Antibody Fv design against a Marinomonas carrier domain

The starting antibody covers the end of a target helix and the loop that follows it, together with stretches near both ends of the target chain. Small and nonpolar residues fill the middle of this surface, and charged ones line its rim. The target is a carrier domain-containing protein from an unclassified Marinomonas.

Target sequence: MSNYAASIPENKLALRSCLLSLLQGVNDLDEQENLVYYGLGSLQIMNLSIYWRNAGLAVNFIDLVKTPTLAAWWQLIEEKH

Starting heavy and light variable domains: VH: QVQLVQSGAEVKKPGSSVKVSCKASGYTISRYFMHWVRQAPGQGLEWIGYIIPSDGDIEYNQNFKDKATITADESTNTAYMELSSLRSEDTAFYFCARQRYARFYWGQGTTVTVSS VL: DIQLTQSPSSLSASVGDRVTMSCKSSQSLIFSESGENAFAWYQQKPGKAPKLLIYWASRLHSGVPSRFSGSGSGTDFTLTISSLQPEDIATYYCHQVYSGSTFGGGTKLEIK

Predicted starting complex, target first:
Amino acid sequence: MSNYAASIPENKLALRSCLLSLLQGVNDLDEQENLVYYGLGSLQIMNLSIYWRNAGLAVNFIDLVKTPTLAAWWQLIEEKH
Amino acid sequence: QVQLVQSGAEVKKPGSSVKVSCKASGYTISRYFMHWVRQAPGQGLEWIGYIIPSDGDIEYNQNFKDKATITADESTNTAYMELSSLRSEDTAFYFCARQRYARFYWGQGTTVTVSS
Amino acid sequence: DIQLTQSPSSLSASVGDRVTMSCKSSQSLIFSESGENAFAWYQQKPGKAPKLLIYWASRLHSGVPSRFSGSGSGTDFTLTISSLQPEDIATYYCHQVYSGSTFGGGTKLEIK
């Protein structure tokens, strides 16, 4: 069963909302803080990477786990240049 | 602005090959789907395949597995599609398209004409 | 392999008419994670690249006139033009990106 809160991260607010929806008891995210400290598991990160790739966003698990922060993930996701 | 600029029109003889280029500007192709689509004169759009350059993920429409070869060069920010063993029915407009989510952003198209 | 079947193949209507056209997918295009449909509508005029009208089945692309709308989900999708204008003469294609990429056969729209 899928959670509709796992949104498509078309902008930084959408990415923040997606992450907040995956985390228990978290109302606000420090964008520089390690998401693992907020309770995000490696299986969740892997599932996000698979979903995002299938949805047409070509990021992979390795890139996400290198620096698991909102800020770093947004740099990978945002349209560059 | 995101732009995809394709190489110029080609006139080829049956049995030869052609390589169409698609140079991107306004973004880096590495982490995006780059698709190729053809359109024969008066016909609909036909998907050929895609590449994601950074990880080498390539998928072809099975009708094109023996016809098309899709590649990319990240250092020049350019994608390529090569068509082999050209026949007259390969005469078409060929488009590259960047995909982000469910949206294609198209190049201007390249006419390939195959005639004896 | 996902097939998209568009109907009708051609359509003729008068300026000001409400126009609808359909696209049917051989399988559901819904990403279960988000509820979004991996589906778009494109307009193509002769000699030009296709132009995006609608993405995620129902979201209007920036700069597209509000007379265009998309509806449907899963396997059945509809493009509607609420009041046909002369510049809407074109061929319309549906498009899926759920698995690979597939285009419908097109609906050619003409003015009576």
């Amino acid at each position: 069963m899928s959670n509709y809160a796992a949104s498509i991260p078309e902008n930084k607010l959408a990415l923040r909302s997606c992450l907040l929806s995956l985390l228990q008891g978290v109302n606000d995210l420090d964008e520089q803080e390690n998401l693992v400290y907020y309770g995000l598991g490696s299986l969740q990160i892997m599932n996000l990477s698979i979903y995002w790739r299938n949805a047409g966003l070509a990021v992979n698990f390795i890139d996400l786990v290198k620096t698991p922060t909102l800020a770093a993930w947004w740099q990978l996701i945002e349209e560059k240049h | 602005q995101v732009q995809l600029v394709q190489s110029g029109a080609e006139v080829k003889k049956p049995g030869s090959s052609v390589k169409v280029s698609c140079k991107a500007s306004g973004y880096t192709i590495s982490r995006y789907f780059m698709h190729w689509v053809r359109q024969a004169p008066g016909q609909g759009l036909e998907w050929i395949g895609y590449i994601i350059p950074s990880d080498g993920d390539i998928e072809y429409n099975q009708n094109f597995k023996d016809k098309a070869t899709i590649t990319a060069d990240e250092s020049t920010n350019t994608a390529y599609m090569e068509l082999s063993s050209l026949r007259s029915e390969d005469t078409a407009f060929y488009f590259c398209a960047r995909q982000r989510y469910a949206r294609f952003y198209w190049g201007q198209g390249t006419t390939v004409t195959v005639s004896s | 392999d996902i097939q998209l079947t568009q109907s009708p193949s051609s359509l003729s209507a008068s300026v000001g008419d409400r126009v609808t056209m359909s696209c049917k997918s051989s399988q559901s295009l819904i990403f279960s994670e988000s509820g979004e449909n991996a589906f778009a509508w494109y307009q193509q005029k002769p000699g030009k690249a296709p132009k995006l009208l609608i993405y995620w089945a129902s979201r209007l692309h920036s700069g597209v006139p509000s007379r265009f709308s998309g509806s449907g989900s899963g396997t059945d999708f509809t493009l509607t033009i609420s009041s046909l204008q002369p510049e809407d003469i074109a061929t319309y294609y549906c498009h899926q990106v759920y698995s690979g990429s597939t285009f419908g056969g097109g609906t050619k729209l003409e003015i009576k």

All structures and effects on binding here are computed predictions, presumably reasonable but not measured. Numbering runs sequentially along each chain, not by an antibody scheme. Antibody residues are marked heavy or light, and the parent sequence is the best design so far.

1. Heavy arginine 103, in CDR-H3, is mutated to lysine. The arginine forms a salt bridge with target Glu10. The mutation is predicted to improve binding and enters the parent sequence. The lysine makes no steady target contact in this model, so the contacts do not explain the gain.

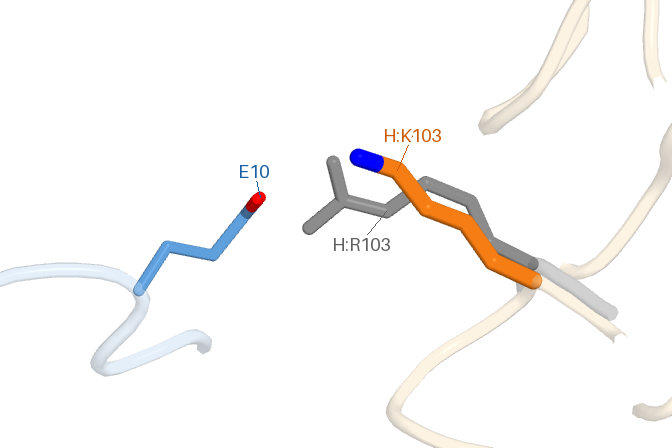
Heavy arginine 103 to lysine beside target Glu10, with the old side chain gray, the new one orange and target residues blue. Each close-up shows one of several predicted models, with close polar atoms joined by dashes; some don't hold up in repeat predictions, and the text doesn't count them.

2. This design changes heavy arginine 31 to histidine and heavy isoleucine 52 to glutamine. The arginine, in CDR-H1, pairs with target Asp63, and the isoleucine, in CDR-H2, rests against target Ala58. After both mutations, predicted affinity is far lower. The model finds no reliable placement for the antibody. Losing either the charge pair or the nonpolar contact could be responsible.

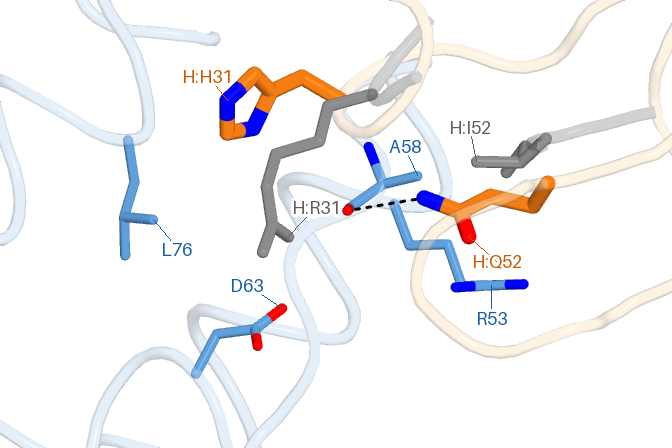
Heavy arginine 31 to histidine and isoleucine 52 to glutamine, with target Arg53, Ala58, Asp63 and Leu76.

3. Heavy phenylalanine 33, in CDR-H1, is mutated to glutamine. Its ring lies against target Arg53, Gly56 and Ala58. Relative to the parent sequence, computed affinity is far lower. No binding arrangement emerges with confidence, suggesting that this parent relies on the ring to cover the target loop.

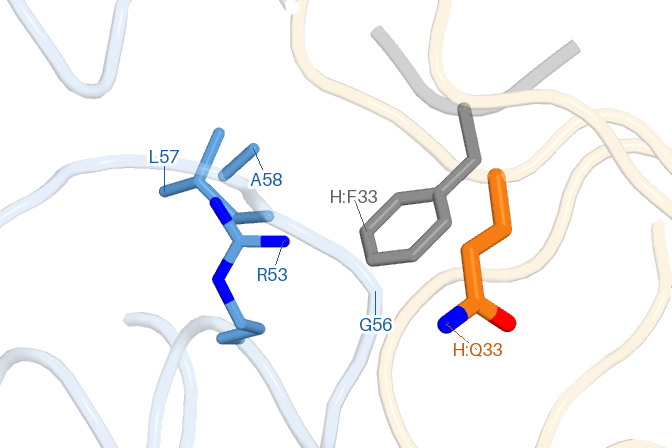
Heavy phenylalanine 33 to glutamine, with target Arg53, Gly56, Leu57 and Ala58.

4. Heavy arginines 31 and 100 are both mutated to tyrosine. The first pairs with target Asp63; the second, in CDR-H3, hydrogen-bonds to the target backbone at Ile77 and leans on Glu79. In the prediction, the variant looks like a far worse binder than the parent sequence. Its placement is uncertain. Removing two positive charges near acidic target residues is a plausible cause.

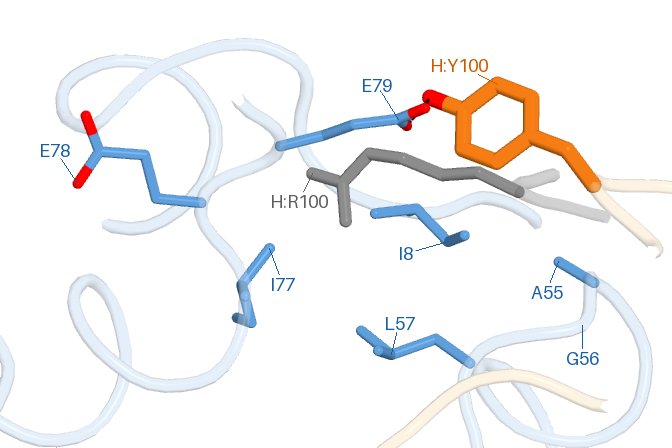
Heavy arginine 100 to tyrosine, with target residues including Ile77, Glu78 and Glu79.

5. Consider heavy aspartate 57 to tyrosine with heavy arginine 100 to histidine. The aspartate, in CDR-H2, forms a salt bridge with target Arg53, while the arginine meets target Ile77 and Glu79. The pair is expected to worsen binding greatly. No dependable complex is modelled. Lost polar contacts or poorly fitting rings may contribute, but neither mutation is tested alone.

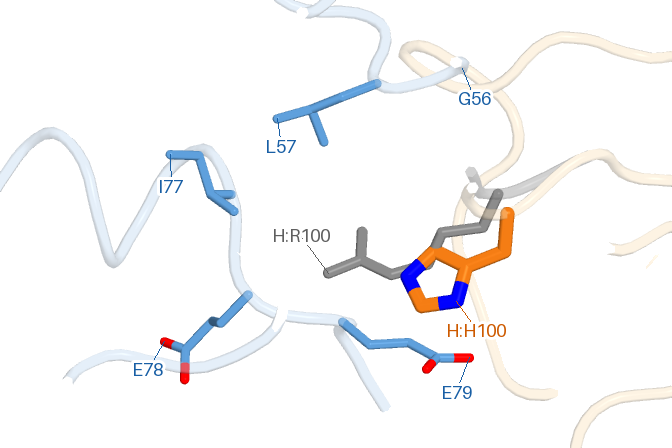
Heavy arginine 100 to histidine, overlaid on the parent's pose, near target Leu57, Ile77 and Glu79.

6. Light tryptophan 56, in CDR-L2, is mutated to glutamine. The tryptophan touches target Ile8 and hydrogen-bonds to Glu10. After the mutation, modelled affinity is far lower, and the antibody has no well-defined position. Glutamine can donate a hydrogen bond too, so the broad ring is probably what is missed.

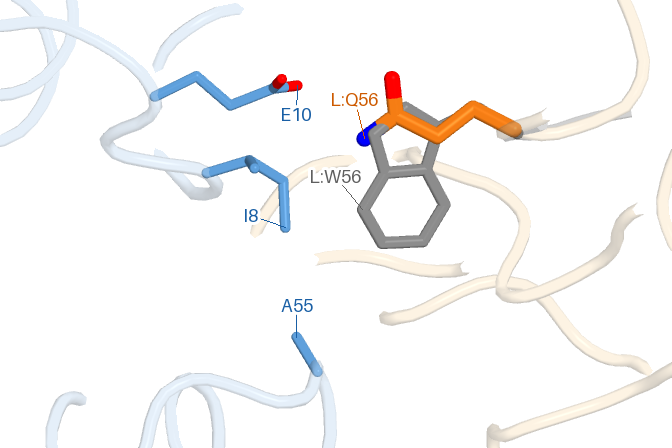
Light tryptophan 56 to glutamine, overlaid on the parent's pose, with target Ile8, Glu10 and Ala55.

7. Heavy glutamine 99, in CDR-H3, is mutated to arginine. The glutamine only grazes target Gly56. Predicted affinity is higher than for the parent sequence, and the mutation is kept. The arginine hydrogen-bonds to the backbone of target Asn54, and the antibody shifts. Heavy Arg31 gains a backbone-to-backbone bond with target Ala58 and contact with Leu76, while heavy Tyr32 meets target Leu57. Heavy Phe33 leaves target Ala58, and heavy Arg100 leaves target Ile77 and Glu79. The gain may owe more to this repositioning than to the arginine's own bond.

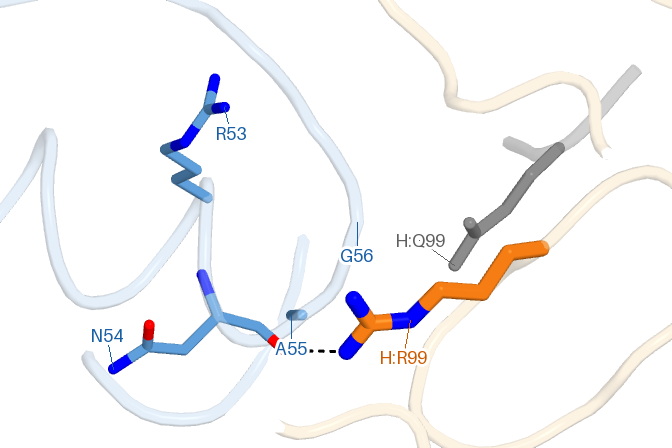
Heavy glutamine 99 to arginine, with target Arg53, Asn54, Ala55 and Gly56.

8. This design changes heavy phenylalanine 33 to tryptophan and heavy tyrosine 50 to arginine. The phenylalanine covers target Arg53 and Gly56; the tyrosine, in CDR-H2, just brushes target Arg53. As modelled, the variant looks like a worse binder than the parent sequence. The tryptophan additionally reaches target Leu57 and Ala58, but the arginine finds no steady partner. Heavy Asp57 loses its bridge to target Arg53, and heavy Arg31 leaves target Leu76. Added positive charge near target Arg53, or the larger ring, may disturb the fit.

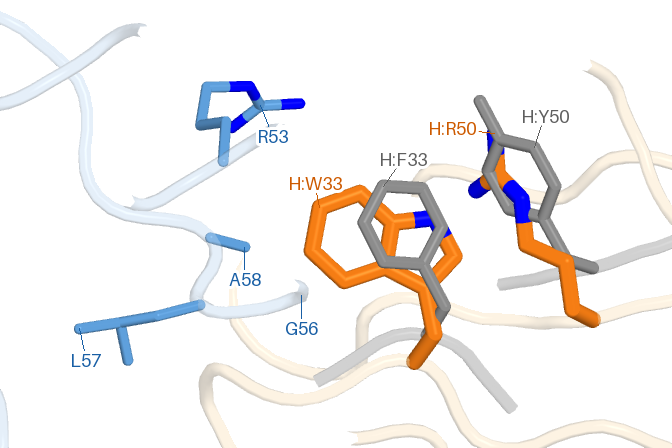
Heavy phenylalanine 33 to tryptophan and tyrosine 50 to arginine, with target Arg53, Gly56, Leu57 and Ala58.

9. Consider light phenylalanine 31 to serine, in CDR-L1, where the ring rests on target Asn54. The mutation is predicted to weaken binding sharply. The model cannot settle on a complex, perhaps because serine is too small to support the end of the target helix.

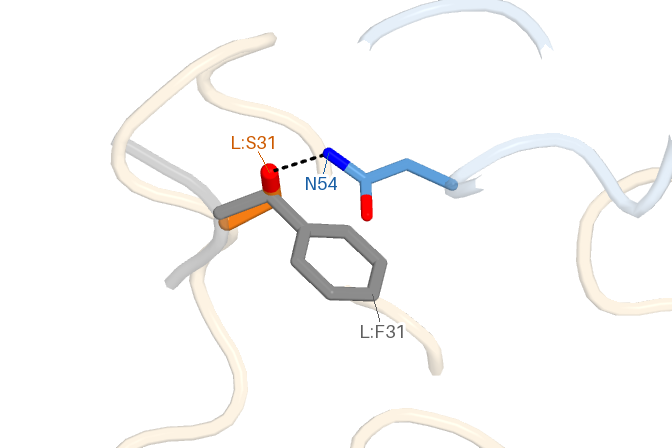
Light phenylalanine 31 to serine, with target Asn54.

10. This design changes heavy arginine 100 to valine and heavy tyrosine 101 to asparagine. The arginine now only skims target Ile8, Glu10 and Ala55. The tyrosine contacts target Ser7, Ile8 and Ala55, hydrogen-bonding to the backbone of the last two. After both mutations, predicted affinity is higher, and both are carried forward. The valine sits against target Ile8 and Glu10, and the asparagine keeps both hydrogen bonds. Heavy Arg31 trades packing at target Leu76 for Leu57 and Ala58, and heavy Arg99 gains target Ala55, while heavy Ile52 and Asp57 lose contacts. Smaller side chains may let CDR-H3 fit more closely, though their contributions cannot be separated.

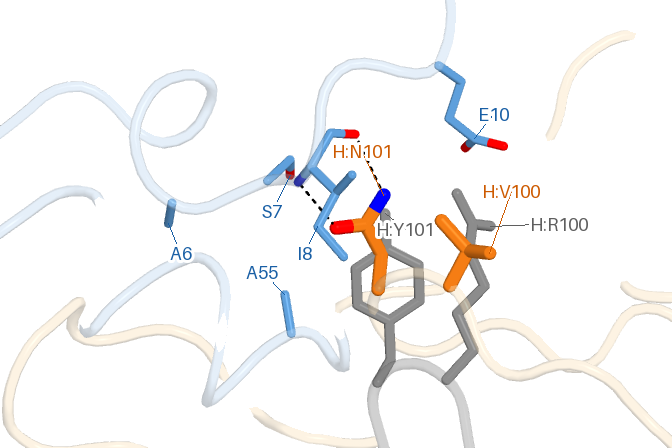
Heavy arginine 100 to valine and tyrosine 101 to asparagine, with target Ser7, Ile8, Glu10 and Ala55.

11. Light glutamate 33, in CDR-L1, is mutated to glutamine. The glutamate lies along target Ile50 and Tyr51 and hydrogen-bonds to Asn54. Computed affinity is similar to that of the parent sequence, which is retained. Glutamine makes the same contacts, so the charge appears dispensable.

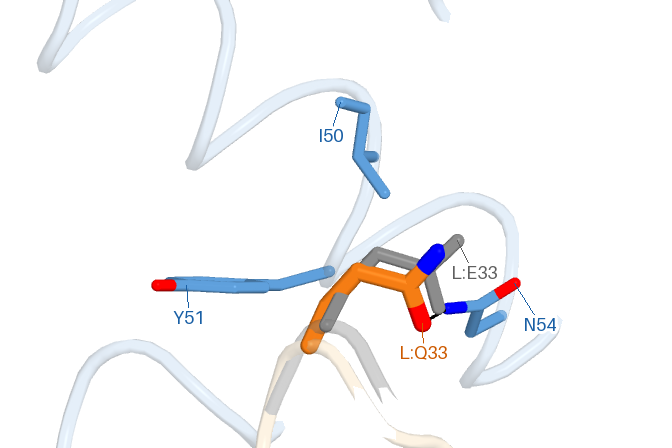
Light glutamate 33 to glutamine, with target Ile50, Tyr51 and Asn54.

12. Heavy tyrosine 32 and light tryptophan 56 are both mutated to valine. The tyrosine covers target Leu57 and hydrogen-bonds to the Ile77 backbone; the tryptophan now bonds to target Ser7 and rests on Ala55. The variant looks like a far worse binder in the prediction. Heavy Val32 scarcely reaches the target, and light Val56 has no lasting contact. Heavy Val100 and Arg31 lose packing, although heavy Thr28, Ile52 and Asp57 gain contacts. Valine probably lacks the reach and hydrogen bonding needed at one or both sites.

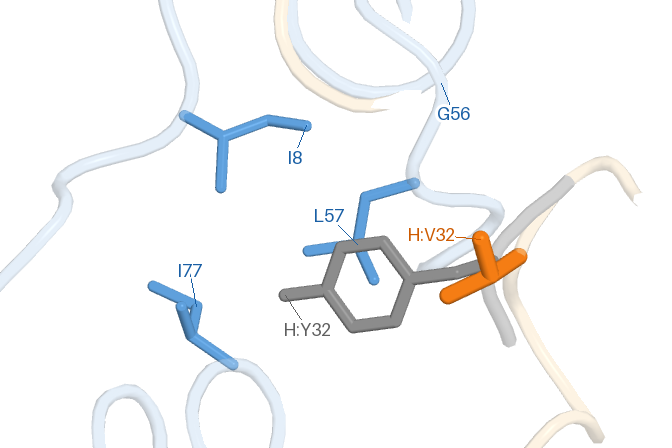
Heavy tyrosine 32 to valine, with target Ile8, Gly56, Leu57 and Ile77.

13. Consider light glutamate 33 to glutamine with light phenylalanine 39 to leucine, both in CDR-L1. The glutamate meets target Ile50, Tyr51 and Asn54, while the phenylalanine has no steady target contact. The pair is expected to leave binding about the same and is not kept. The glutamine adds a backbone hydrogen bond with target Tyr51, heavy Asp57 regains target Arg53, and heavy Arg31 leaves target Leu57. These changes seem minor or offsetting.

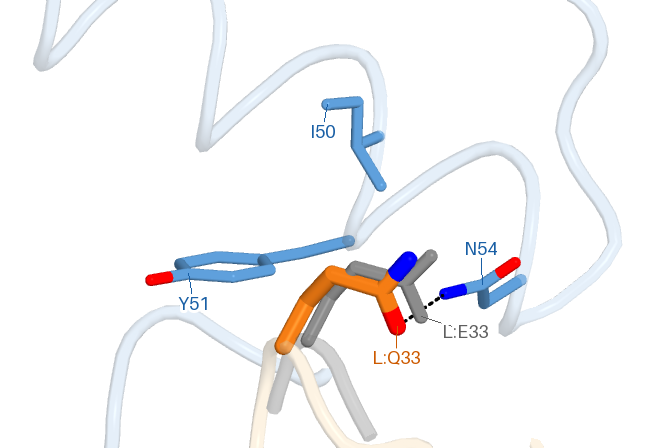
Light glutamate 33 to glutamine, beside target Ile50, Tyr51 and Asn54.

14. Light phenylalanine 39, which lies away from the target, is mutated to leucine alone. Afterward, predicted affinity is about the same, and the parent sequence stays. Leucine also makes no steady contact. Heavy Arg31 again leaves target Leu57, apparently at little cost.

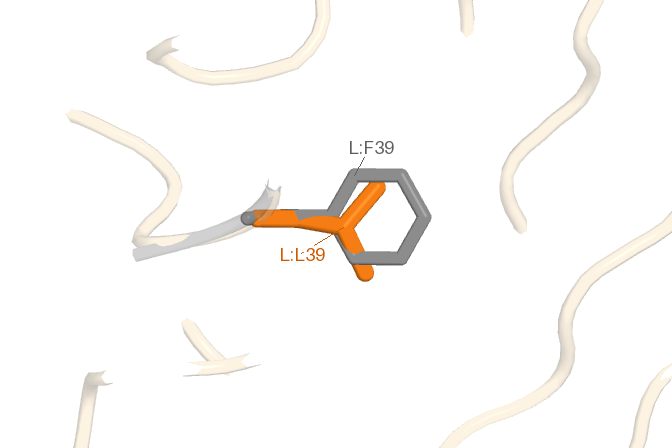
Light phenylalanine 39 to leucine, with no target residue close enough to draw.

15. This design changes heavy phenylalanine 33 to aspartate and heavy valine 100 to phenylalanine. The old ring covers target Gly56, and the valine touches target Ile8 and Glu10. Modelled affinity is similar to that of the parent sequence, which stands. The aspartate hardly reaches target Gly56, while the new phenylalanine keeps the valine's partners. Among other exchanges, heavy Ala102 gains a backbone bond with target Ala55, and heavy Tyr105 loses its bond to target Glu10. The ring at heavy 33 may matter less than in design 3, where it touches more, or the second mutation may compensate.

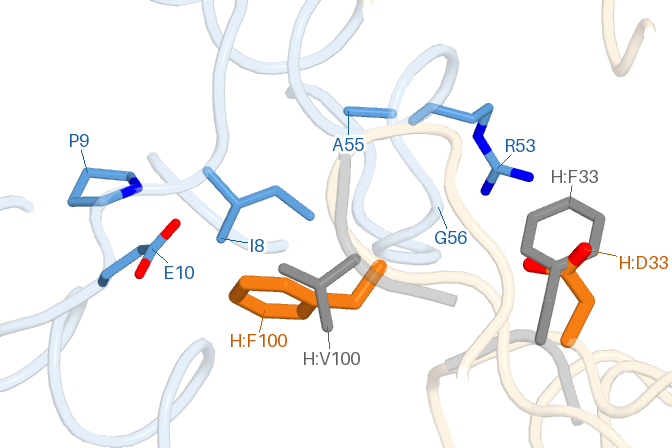
Heavy phenylalanine 33 to aspartate and valine 100 to phenylalanine, near target Ile8, Glu10, Arg53 and Gly56.

16. Heavy serine 54, in CDR-H2, is mutated to alanine. The serine lightly brushes target Ala58. In the model, the variant looks like neither a better nor a worse binder, and it is not adopted. Alanine has no steady contact, suggesting that the hydroxyl contributes little.

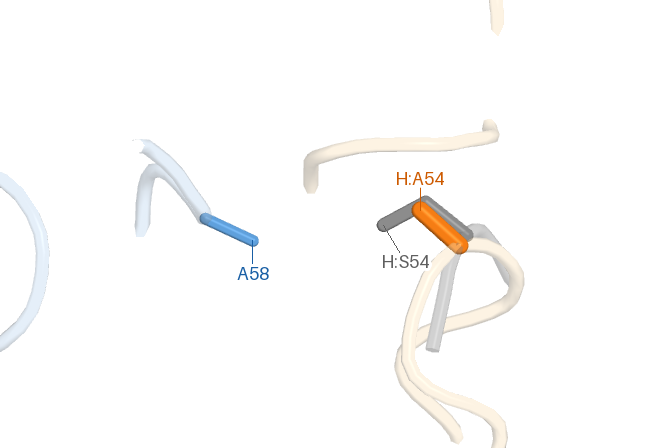
Heavy serine 54 to alanine, with target Ala58.

17. Consider heavy arginine 99 to valine. The arginine bonds to the target backbone at Asn54 and lies against Ala55. The mutation is predicted to leave binding about the same, so the parent sequence stays. Valine only grazes target Ala55 and Gly56. Heavy Asp57 regains target Arg53, while heavy Arg31 loses packing against target Leu57 and Ala58. The arginine's hydrogen bond therefore seems inessential in this background.

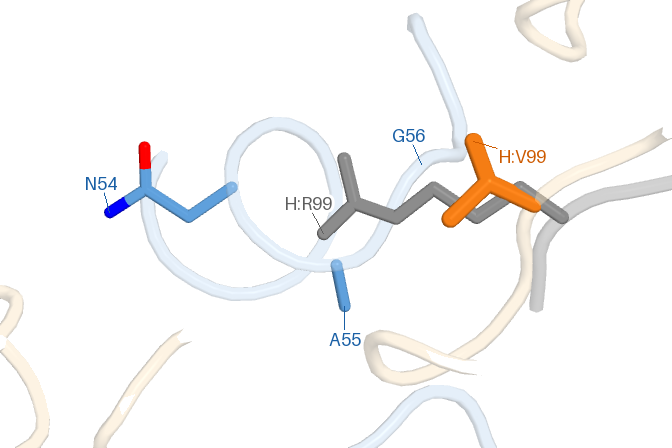
Heavy arginine 99 to valine, with target Asn54, Ala55 and Gly56.

The best overall is design 10, which has a confidently modelled interface and is predicted to bind far better than the start. Its mutations all lie in CDR-H3: heavy glutamine 99 to arginine, arginine 100 to valine, tyrosine 101 to asparagine and arginine 103 to lysine.

Final sequence: VH: QVQLVQSGAEVKKPGSSVKVSCKASGYTISRYFMHWVRQAPGQGLEWIGYIIPSDGDIEYNQNFKDKATITADESTNTAYMELSSLRSEDTAFYFCARRVNAKFYWGQGTTVTVSS VL: DIQLTQSPSSLSASVGDRVTMSCKSSQSLIFSESGENAFAWYQQKPGKAPKLLIYWASRLHSGVPSRFSGSGSGTDFTLTISSLQPEDIATYYCHQVYSGSTFGGGTKLEIK

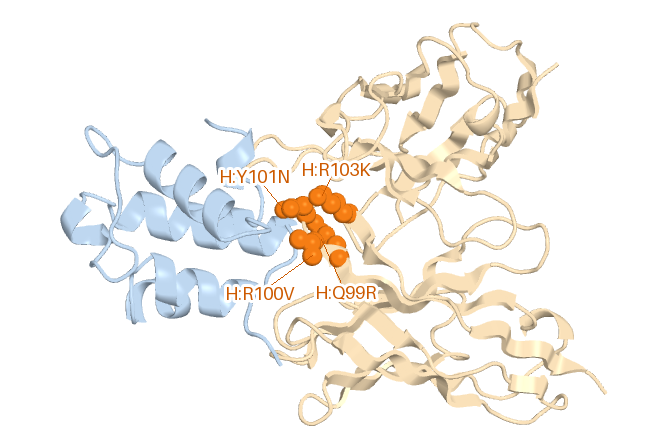
The final complex, with the target pale blue, the antibody pale orange and mutated side chains as orange spheres.

The predictions favor a binder that hydrogen-bonds to the target's exposed backbone and meets its rim with opposite charges. Heavy Asn101 bonds to the target backbone at Ile8 and Ala55, heavy Arg31 at Ala58, and heavy Tyr32 at Ile77. In the final model, heavy Arg31, Asp55 and Lys103 pair with target Asp63, Arg53 and Glu10, respectively. In that arrangement, a nonpolar residue suits heavy 100, and either arginine or valine serves at heavy 99.

Aromatic side chains are favored at light 31 and 56 and, at least before the antibody shifts, at heavy 33. Support for heavy Arg31 and Tyr32 comes from their contacts and from paired mutations only. Light 33, light 39 and heavy 54 tolerate conservative changes. The predictions argue against replacing the contacting light-chain rings with small or polar residues and, less firmly, against shrinking heavy Tyr32, removing the charge facing target Asp63 or adding a positive one beside target Arg53.